The target was the R3H domain-containing protein of Gongylonema pulchrum, possibly a single domain of it.

Target sequence: MHKNAKDRHMLLQLEEHMIKLVKDPERNSQKFPAMSSYNRMLVHRVAAFFGLDHNVDQNGTAVVVNKTSHTRLFWTCL

Starting nanobody, numbered sequentially along the chain: QVQLQESGGGLVQPGGSLRLSCTASESIASMILIGWYRQISGKERELVARIRILTGILDYSDSVKGRFTITRDNTKNTVYLQMNSLKRGDTAVYYCNALLVRRQRLYDIWGQGTQVTVSS

Here is the predicted structure of the unmutated complex.
């Protein structure tokens, strides 16, 4: 994981977007803005960490993250 | 099924300290988030402290910064909340919470809670 402040900030923002996506029952996808290949790599890595599908658009510049048929928030109470 | 077990709550005087433990039935290194929330009587559950596993970044609520420290011991699948300089306003039920992926499914797991009472 990169240690510089810019990468840490980007990863934190991506993580928050992924958390919001997975917890929102009304949304199944999140398209991220067009970005550098490096930043798209970060999106791909965070999406993979969350178990989400991640694909680029036709232009190869924006990543679209999708819930799968298995992506569900499951409640488990002791 | 993943389970979280809290311990370490109790009665303590203002200015005192307590250490809470949360032991997971699975590796915490593979979780997304793990940490502590609390519910003060009559209020909604609020974040206290949490570890973002991917980045190692720690989140603290403003009300506990400088007084509480979250740590983890991956070999024991345990996270700790060291609570120093306790105030009466810290009285609450403290819950361990984890967000994780298992077999391509997302789980939001809660422990049963442990009571912390700060009273003279």
């Amino acid at each position: 994981m990169h240690k510089n402040a810019k990468d840490r900030h980007m990863l934190l923002q991506l993580e928050e977007h992924m958390i919001k996506l997975v917890k929102d029952p009304e949304r199944n996808s999140q398209k991220f803005p067009a970005m550098s290949s490096y930043n798209r790599m970060l999106v791909h890595r965070v999406a993979a960490f969350f178990g989400l599908d991640h694909n680029v658009d036709q232009n190869g510049t924006a990543v679209v993250v999708n819930k799968t048929s298995h992506t569900r928030l499951f409640w488990t109470c002791l | 099924q993943v389970q979280l077990q809290e311990s370490g709550g109790g009665l303590v005087q203002p200015g005192g300290s307590l250490r809470l433990s949360c032991t997971a039935s699975e590796s915490i290194a593979s979780m997304i988030l793990i940490g502590w929330y609390r519910q003060i009587s009559g209020k909604e559950r609020e974040l206290v402290a949490r570890i973002r596993i991917l980045t190692g970044i720690l989140d603290y609520s403003d009300s506990v910064k400088g007084r509480f420290t979250i740590t983890r011991d991956n070999t024991k699948n345990t996270v700790y909340l060291q609570m120093n300089s306790l105030k009466r306003g810290d009285t609450a039920v403290y819950y361990c919470n984890a967000l994780l992926v298992r077999r391509q499914r997302l789980y939001d797991i809660w422990g049963q809670g442990t009571q912390v009472t700060v009273s003279s």

All structures and binding outcomes described here were estimated by computation, and none was measured.

## Trial 1: Leu54

With binder Leu54 changed to Trp, the predicted interaction with the target suffered. In the parent sequence, the best design so far, this CDR2 leucine rested against target Val46 and Phe49, two hydrophobic helix residues. The variant could not be placed reliably on the target. Tryptophan is also hydrophobic, so its bulk or shape may have been the difficulty.

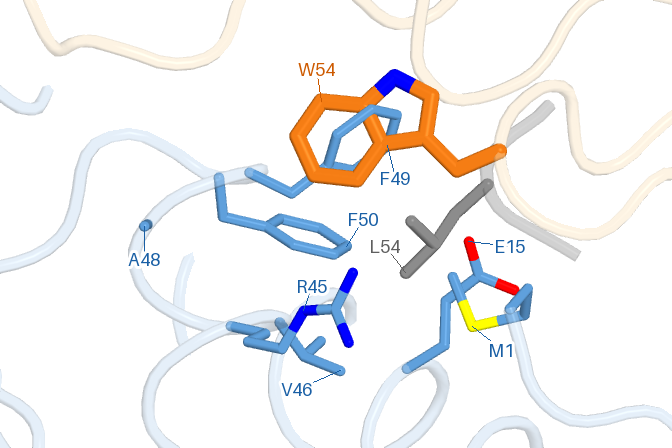
Leu54 to Trp, overlaid on the parent's pose, with the old side chain gray, the new one orange and target residues, including Val46 and Phe49, blue. These views use one predicted model apiece and draw its polar contacts as dashes; the discussion ignores those that don't recur across predictions.

## Trial 2: Ile57, Leu99 and Arg105

The set of Ile57 to Thr, Leu99 to Phe and Arg105 to Leu underperformed the parent sequence in prediction. Binder Arg105 had lain against target Phe74, while Ile57 only grazed target Arg8, and Leu99 grazed target Phe50 and Leu73. No dependable model of the complex emerged, and the loss could not be assigned to any one substitution.

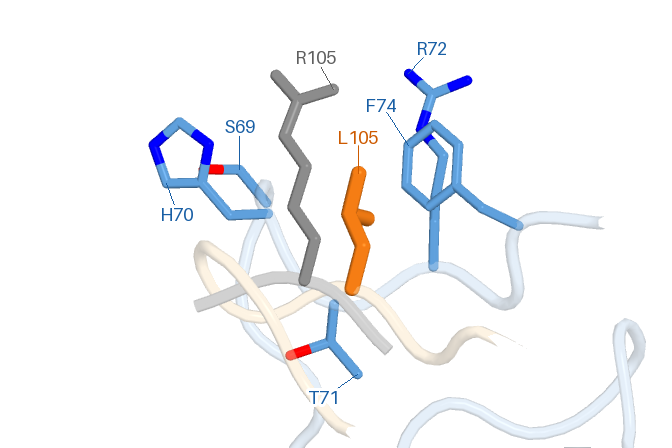
Arg105 to Leu, overlaid on the parent's pose near target Arg72 and Phe74.

## Trial 3: Tyr107

As for Tyr107 to Met, the binder was predicted to bind about as well as before. The CDR3 tyrosine had packed against target Phe74, which methionine scarcely reached, and binder Leu106 and Asp108 lost their backbone hydrogen bonds to that residue. The contacts did not explain why these losses cost so little. The parent sequence was retained.

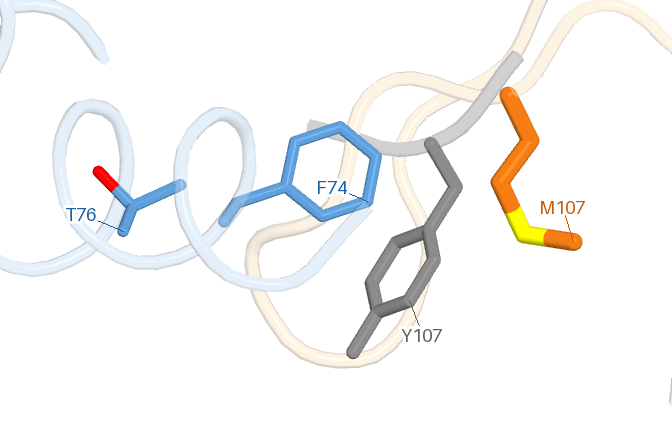
Tyr107 to Met beside target Phe74 and Thr76.

## Trial 4: Ile32

The binder with Ile32 to Pro was expected to bind less avidly than the parent sequence. This CDR1 isoleucine had leaned on the rings of target Phe49 and Phe50, whereas the variant had no clear placement. Proline offers less reach and restricts the backbone, so it may have weakened the packing, distorted the loop, or both.

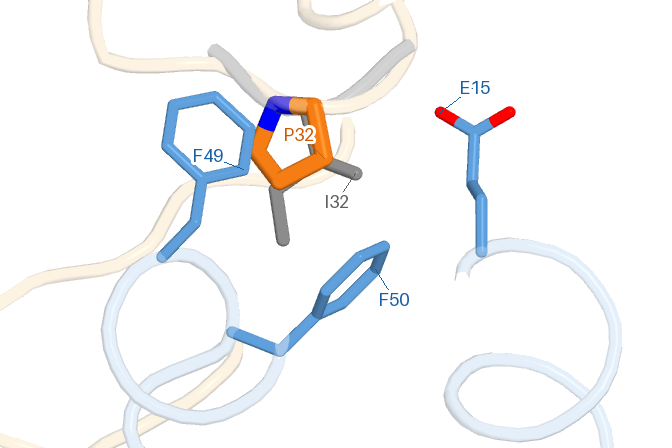
Ile32 to Pro beside target Glu15, Phe49 and Phe50.

## Trial 5: Leu33 and Leu54

When Leu33 to Glu was combined with Leu54 to Val, the modelled interaction weakened. Binder Leu33 had contacted target Ile19, and Leu54 had contacted target Val46 and Phe49. The variant's position was too uncertain to show new contacts. Glutamate may have been repelled by target Glu15 and Glu16, or valine may have been too short, but the two effects were not separated.

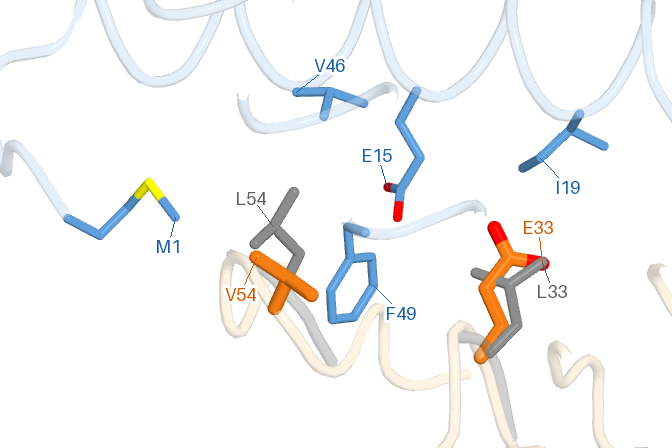
Leu54 to Val and Leu33 to Glu, overlaid on the parent's pose near target Glu15, Ile19, Val46 and Phe49.

## Trial 6: Arg52, Leu99 and Tyr107

Together, Arg52 to His, Leu99 to Met and Tyr107 to Val fell below the parent sequence in predicted binding. Binder Arg52 had formed salt bridges with target Glu15 and Glu16 while packing against target Leu12 and Glu15. Binder Tyr107 had rested on target Phe74, and Leu99 had made only marginal contact. No reliable complex was obtained. Histidine, shorter and mostly neutral, would probably not sustain those salt bridges, although the other substitutions could have contributed.

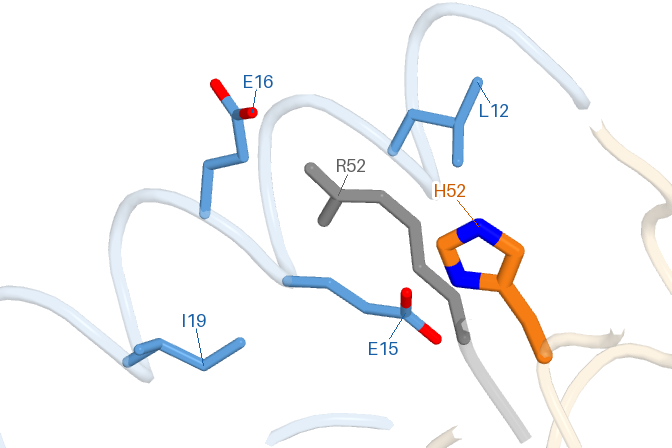
Arg52 to His beside target Leu12, Glu15 and Glu16.

## Trial 7: Val101 and Leu106

With Val101 to Ala and Leu106 to His, the binder ended up with poorer predicted binding. In CDR3, Val101 had touched target Phe50, while Leu106 had packed against target Val22 and Thr71 and paired its backbone with those of target Arg72 and Phe74. The variant's placement was unresolved. Both substitutions reduced aliphatic surface, a plausible cost against nonpolar partners.

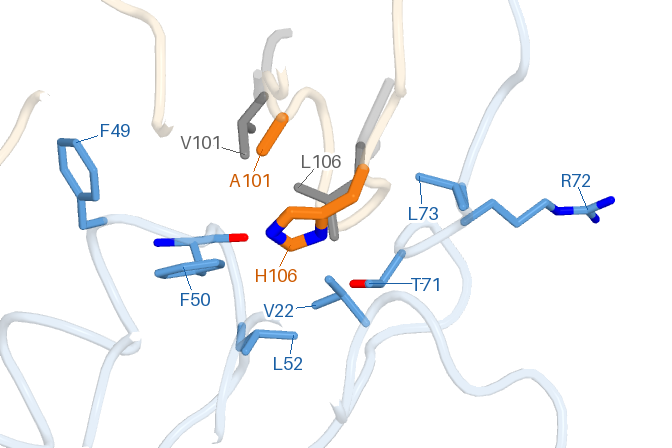
Leu106 to His and Val101 to Ala, overlaid on the parent's pose near target Val22, Phe50 and Thr71.

## Trial 8: Leu99 and Arg105

The binder carrying Leu99 to Tyr and Arg105 to Tyr was predicted to hold the target less tightly than the parent sequence. Binder Leu99 had brushed target Phe50 and Leu73, and Arg105 had lain against target Phe74. Aromatic rings might seem natural partners for those phenylalanines, but no trustworthy arrangement was found, and the old contacts did not reveal why.

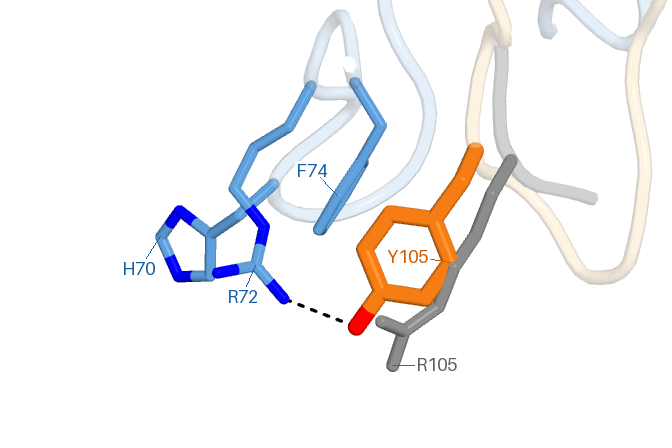
Arg105 to Tyr beside target His70, Arg72 and Phe74.

## Trial 9: Leu54

On changing Leu54 to Gln, the computed interaction suffered. Leucine's packing against target Val46 and Phe49 gave way to an ill-defined complex. Glutamine is close to leucine in size, but its polar amide probably suited this hydrophobic patch poorly. Taken with the tryptophan result, this suggested that both shape and nonpolar character mattered here.

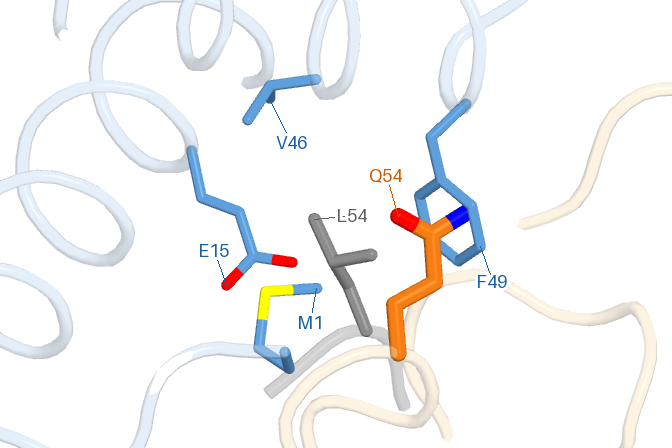
Leu54 to Gln, overlaid on the parent's pose near target Val46 and Phe49.

## Trial 10: Ile32, Arg52 and Val101

The combination of Ile32 to Pro, Arg52 to Tyr and Val101 to Trp was predicted to underperform the parent sequence. Binder Ile32 and Val101 had shared target Phe50, and Arg52 had paired with target Glu15 and Glu16. The variant could not be positioned with confidence. Proline had already been unfavorable alone, so any further cost of losing the charge or adding tryptophan's bulk remained unknown.

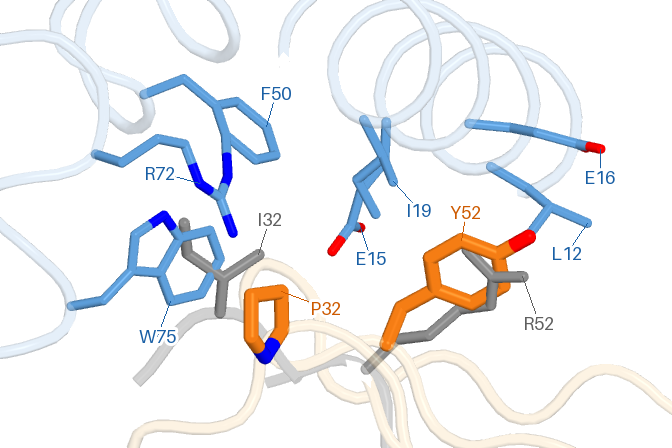
Arg52 to Tyr and Ile32 to Pro beside target Leu12, Glu15, Glu16 and Phe50.

## Trial 11: Val101 and Leu106

As for Val101 to Ile with Leu106 to Val, the binder was predicted to bind better. Binder Ile101 kept the contact with target Phe50. Binder Val106 still met target Val22, exchanged target Thr71 for Leu73, and preserved the backbone hydrogen bonds to target Arg72 and Phe74. Elsewhere, binder Leu99 gained packing against target Ile19 and Lys23, as did binder Asp108 against target Trp75.

Resizing two side chains while keeping them aliphatic may have let CDR3 fit more closely, though neither could be credited alone. Both substitutions entered the parent sequence.

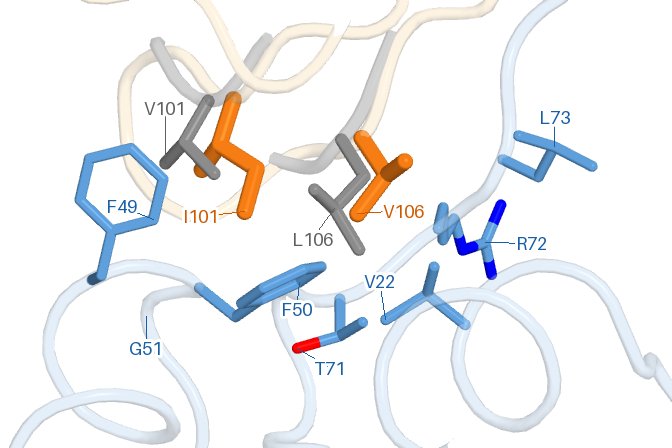
Leu106 to Val and Val101 to Ile beside target Val22, Phe50 and Leu73.

## Trial 12: Ile32, Arg52 and Gln104

The binder with Ile32 to Lys, Arg52 to Asn and Gln104 to Lys was expected to bind far less avidly than the parent sequence. Binder Ile32 had rested on target Phe49 and Phe50, Arg52 had bridged target Glu15 and Glu16, and Gln104 had contacted target His70 and the backbone of target Thr71. No convincing complex remained. A charge placed against aromatic rings and the loss of salt bridges were both possible causes.

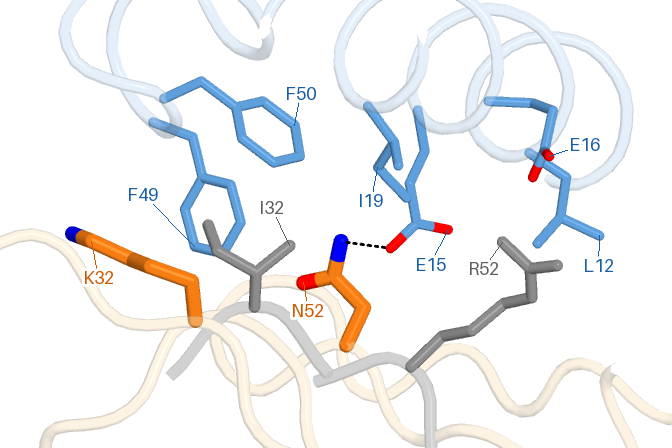
Arg52 to Asn and Ile32 to Lys beside target Glu15, Glu16, Phe49 and Phe50.

## Trial 13: Leu33, Thr55 and Val106

With Leu33 to Lys, Thr55 to Ser and Val106 to Leu, the predicted interaction benefited greatly, and the binder shifted on the target. Where binder Leu33 had packed against target Ile19, lysine only skimmed target Glu15 and Ile19. Binder Ser55 settled against target Leu11, which threonine had merely grazed. The restored Leu106 lay against target Ile19, Val22 and Lys23, giving up valine's contact with target Leu73 and the backbone hydrogen bonds to target Arg72 and Phe74.

Unchanged residues found new partners too. Binder Ile32 traded target Phe49 for Glu15, Leu54 gained a backbone hydrogen bond to target Lys3, and Ile101 reached target Val22. Binder Leu99 and Arg105 lost their packing against target Lys23 and Phe74, respectively. The gain may therefore have reflected the new fit as a whole, and no substitution was isolated as its cause. All three were carried forward.

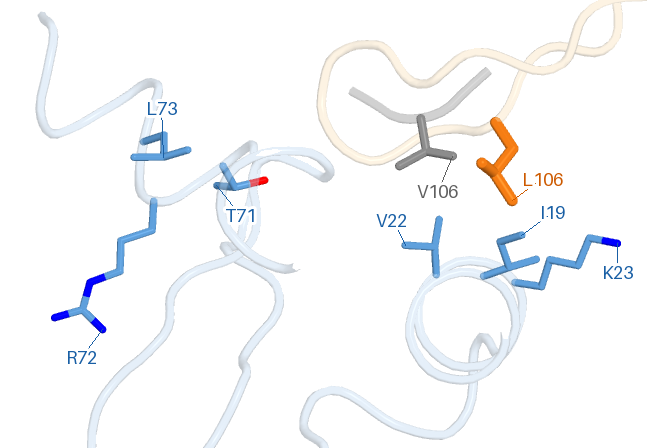
Val106 to Leu beside target Ile19, Val22, Lys23 and Leu73.

## Trial 14: Leu106

The substitution Leu106 to Trp underperformed the new parent sequence by a wide predicted margin. Leucine had fitted against target Ile19, Val22 and Lys23 along one helix face, while the variant found no reliable seat. The large, rigid indole probably could not be accommodated in the same space.

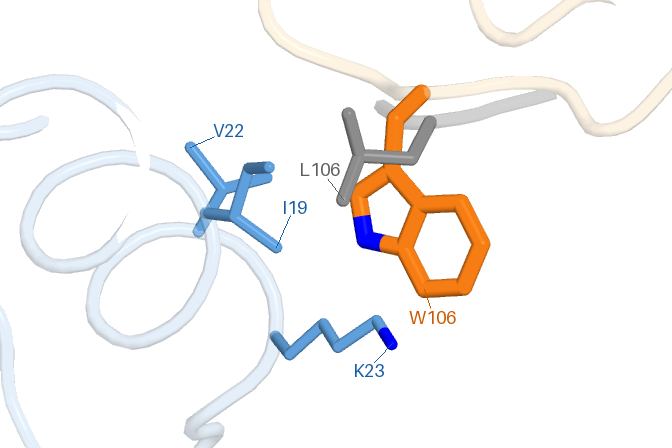
Leu106 to Trp, overlaid on the parent's pose near target Ile19, Val22 and Lys23.

## Trial 15: Ser30, Ile57 and Arg103

After Ser30 to Gly, Ile57 to Pro and Arg103 to Asn, modelled binding ended up far worse. Binder Ile57 had packed against target Arg8 and Leu12, Arg103 had made a backbone hydrogen bond to target His70, and Ser30 had hardly reached target Phe49. The new contacts could not be established. Glycine and proline both alter backbone preferences, so changed loop shapes were one possible explanation, and lost isoleucine packing another.

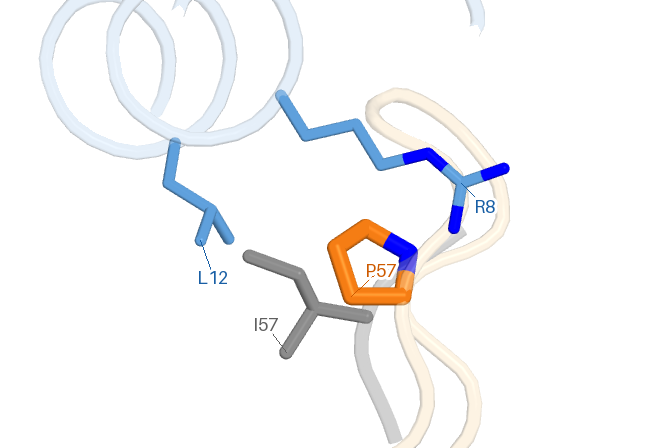
Ile57 to Pro beside target Arg8 and Leu12.

## Trial 16: Arg52

The binder with Arg52 to Lys was expected to bind much less avidly than the parent sequence. Arginine had lain against target Leu12 and formed a salt bridge with target Glu15. Lysine kept the positive charge, yet yielded no well-defined complex. Charge alone was apparently insufficient, perhaps because the site relied on arginine's longer reach and its flat, hydrogen-bonding guanidinium group.

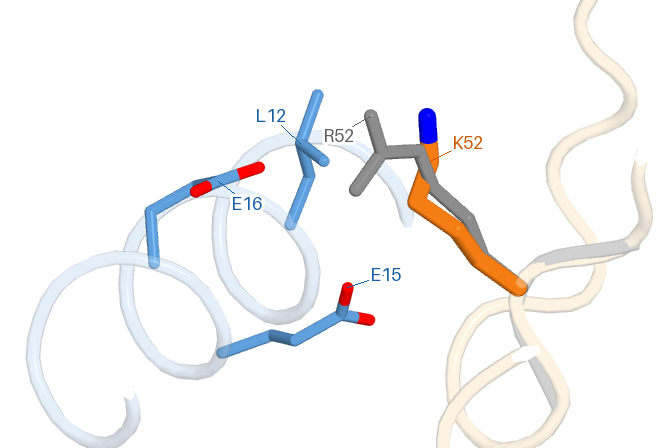
Arg52 to Lys, overlaid on the parent's pose near target Leu12, Glu15 and Glu16.

## Trial 17: Arg52

When Arg52 was changed to Asn, the computed interaction suffered heavily, and the binder's placement became uncertain. Short, neutral asparagine could not replace the salt bridge to target Glu15 and probably offered little to target Leu12. Separated from its companions in trial 12, this substitution was enough by itself to cause a large predicted loss.

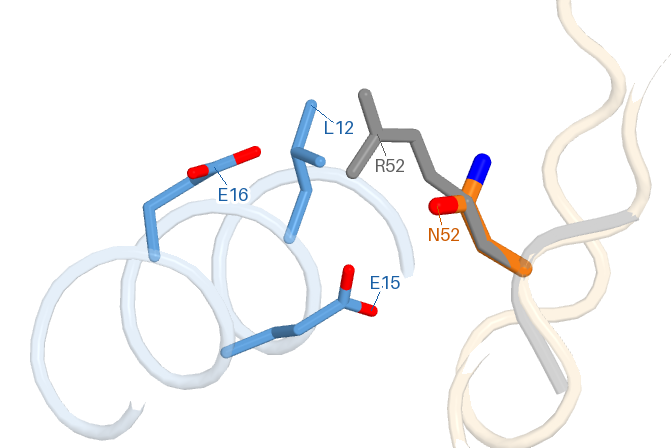
Arg52 to Asn, overlaid on the parent's pose near target Leu12, Glu15 and Glu16.

## Trial 18: Ile53

The substitution Ile53 to Thr outperformed the parent sequence in prediction. This CDR2 isoleucine had made only glancing contact with target Lys3, and threonine made similarly faint contact with target Phe49, so the contacts did not explain the gain. A smaller, more polar residue may simply have suited the edge of the interface. Thr53 joined the parent sequence.

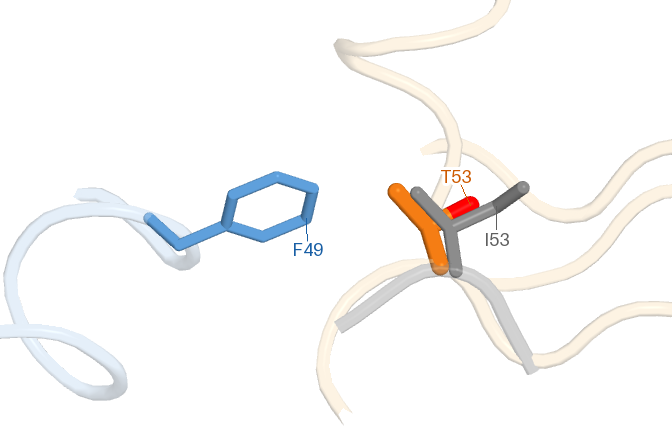
Ile53 to Thr beside target Phe49.

## Trial 19: Leu99

As for Leu99 to Lys, the binder was predicted to bind worse. Leucine had lightly brushed target Ile19, whereas lysine made no consistent contact with the target. So small a change hardly accounted for the result, though a charge near a nonpolar surface may have been costly. The parent sequence kept Leu99.

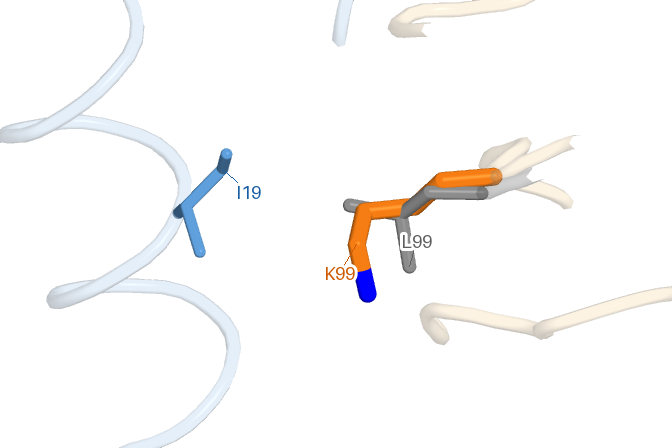
Leu99 to Lys beside target Ile19.

## The resulting design

The best design came from trial 18 and was predicted to bind far better than the starting nanobody, with a confidently modelled interface. It carried Leu33 to Lys, Ile53 to Thr, Thr55 to Ser and Val101 to Ile, position 106 having returned to leucine.

Final sequence: QVQLQESGGGLVQPGGSLRLSCTASESIASMIKIGWYRQISGKERELVARIRTLSGILDYSDSVKGRFTITRDNTKNTVYLQMNSLKRGDTAVYYCNALLIRRQRLYDIWGQGTQVTVSS

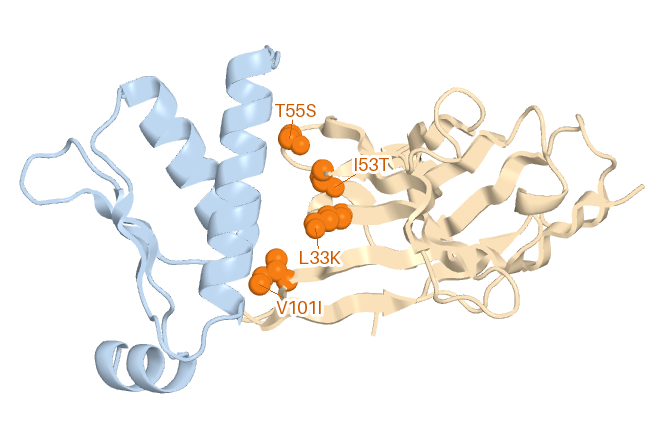
The whole final complex, with the target pale blue, the binder pale orange and side chains that differ from the start as orange spheres.

## What the predictions favored

The predictions favored medium-sized aliphatic side chains against the target's helices. Binder Leu54 covered target Val46 and Phe49, and binder Leu106 covered target Ile19, Val22 and Lys23, with single substitutions supporting leucine at both sites. Binder Ile32 and Ile101 shared target Phe50, and binder Ile57 met target Arg8 and Leu12.

The clearest polar preference was for arginine at binder position 52, paired with target Glu15. Binder Gln104 also hydrogen-bonded to target Gly51 and Thr68, although it was never changed alone. Threonine was favored over isoleucine at binder position 53, while Lys33, Ser55 and Ile101 were supported only as members of combinations.

The binder changes to avoid, judged from single substitutions, were tryptophan at 54 or 106, glutamine at 54, proline at 32, lysine at 99, and asparagine or even lysine at 52. Overall, the predictions favored closely sized nonpolar side chains arranged around an arginine salt bridge.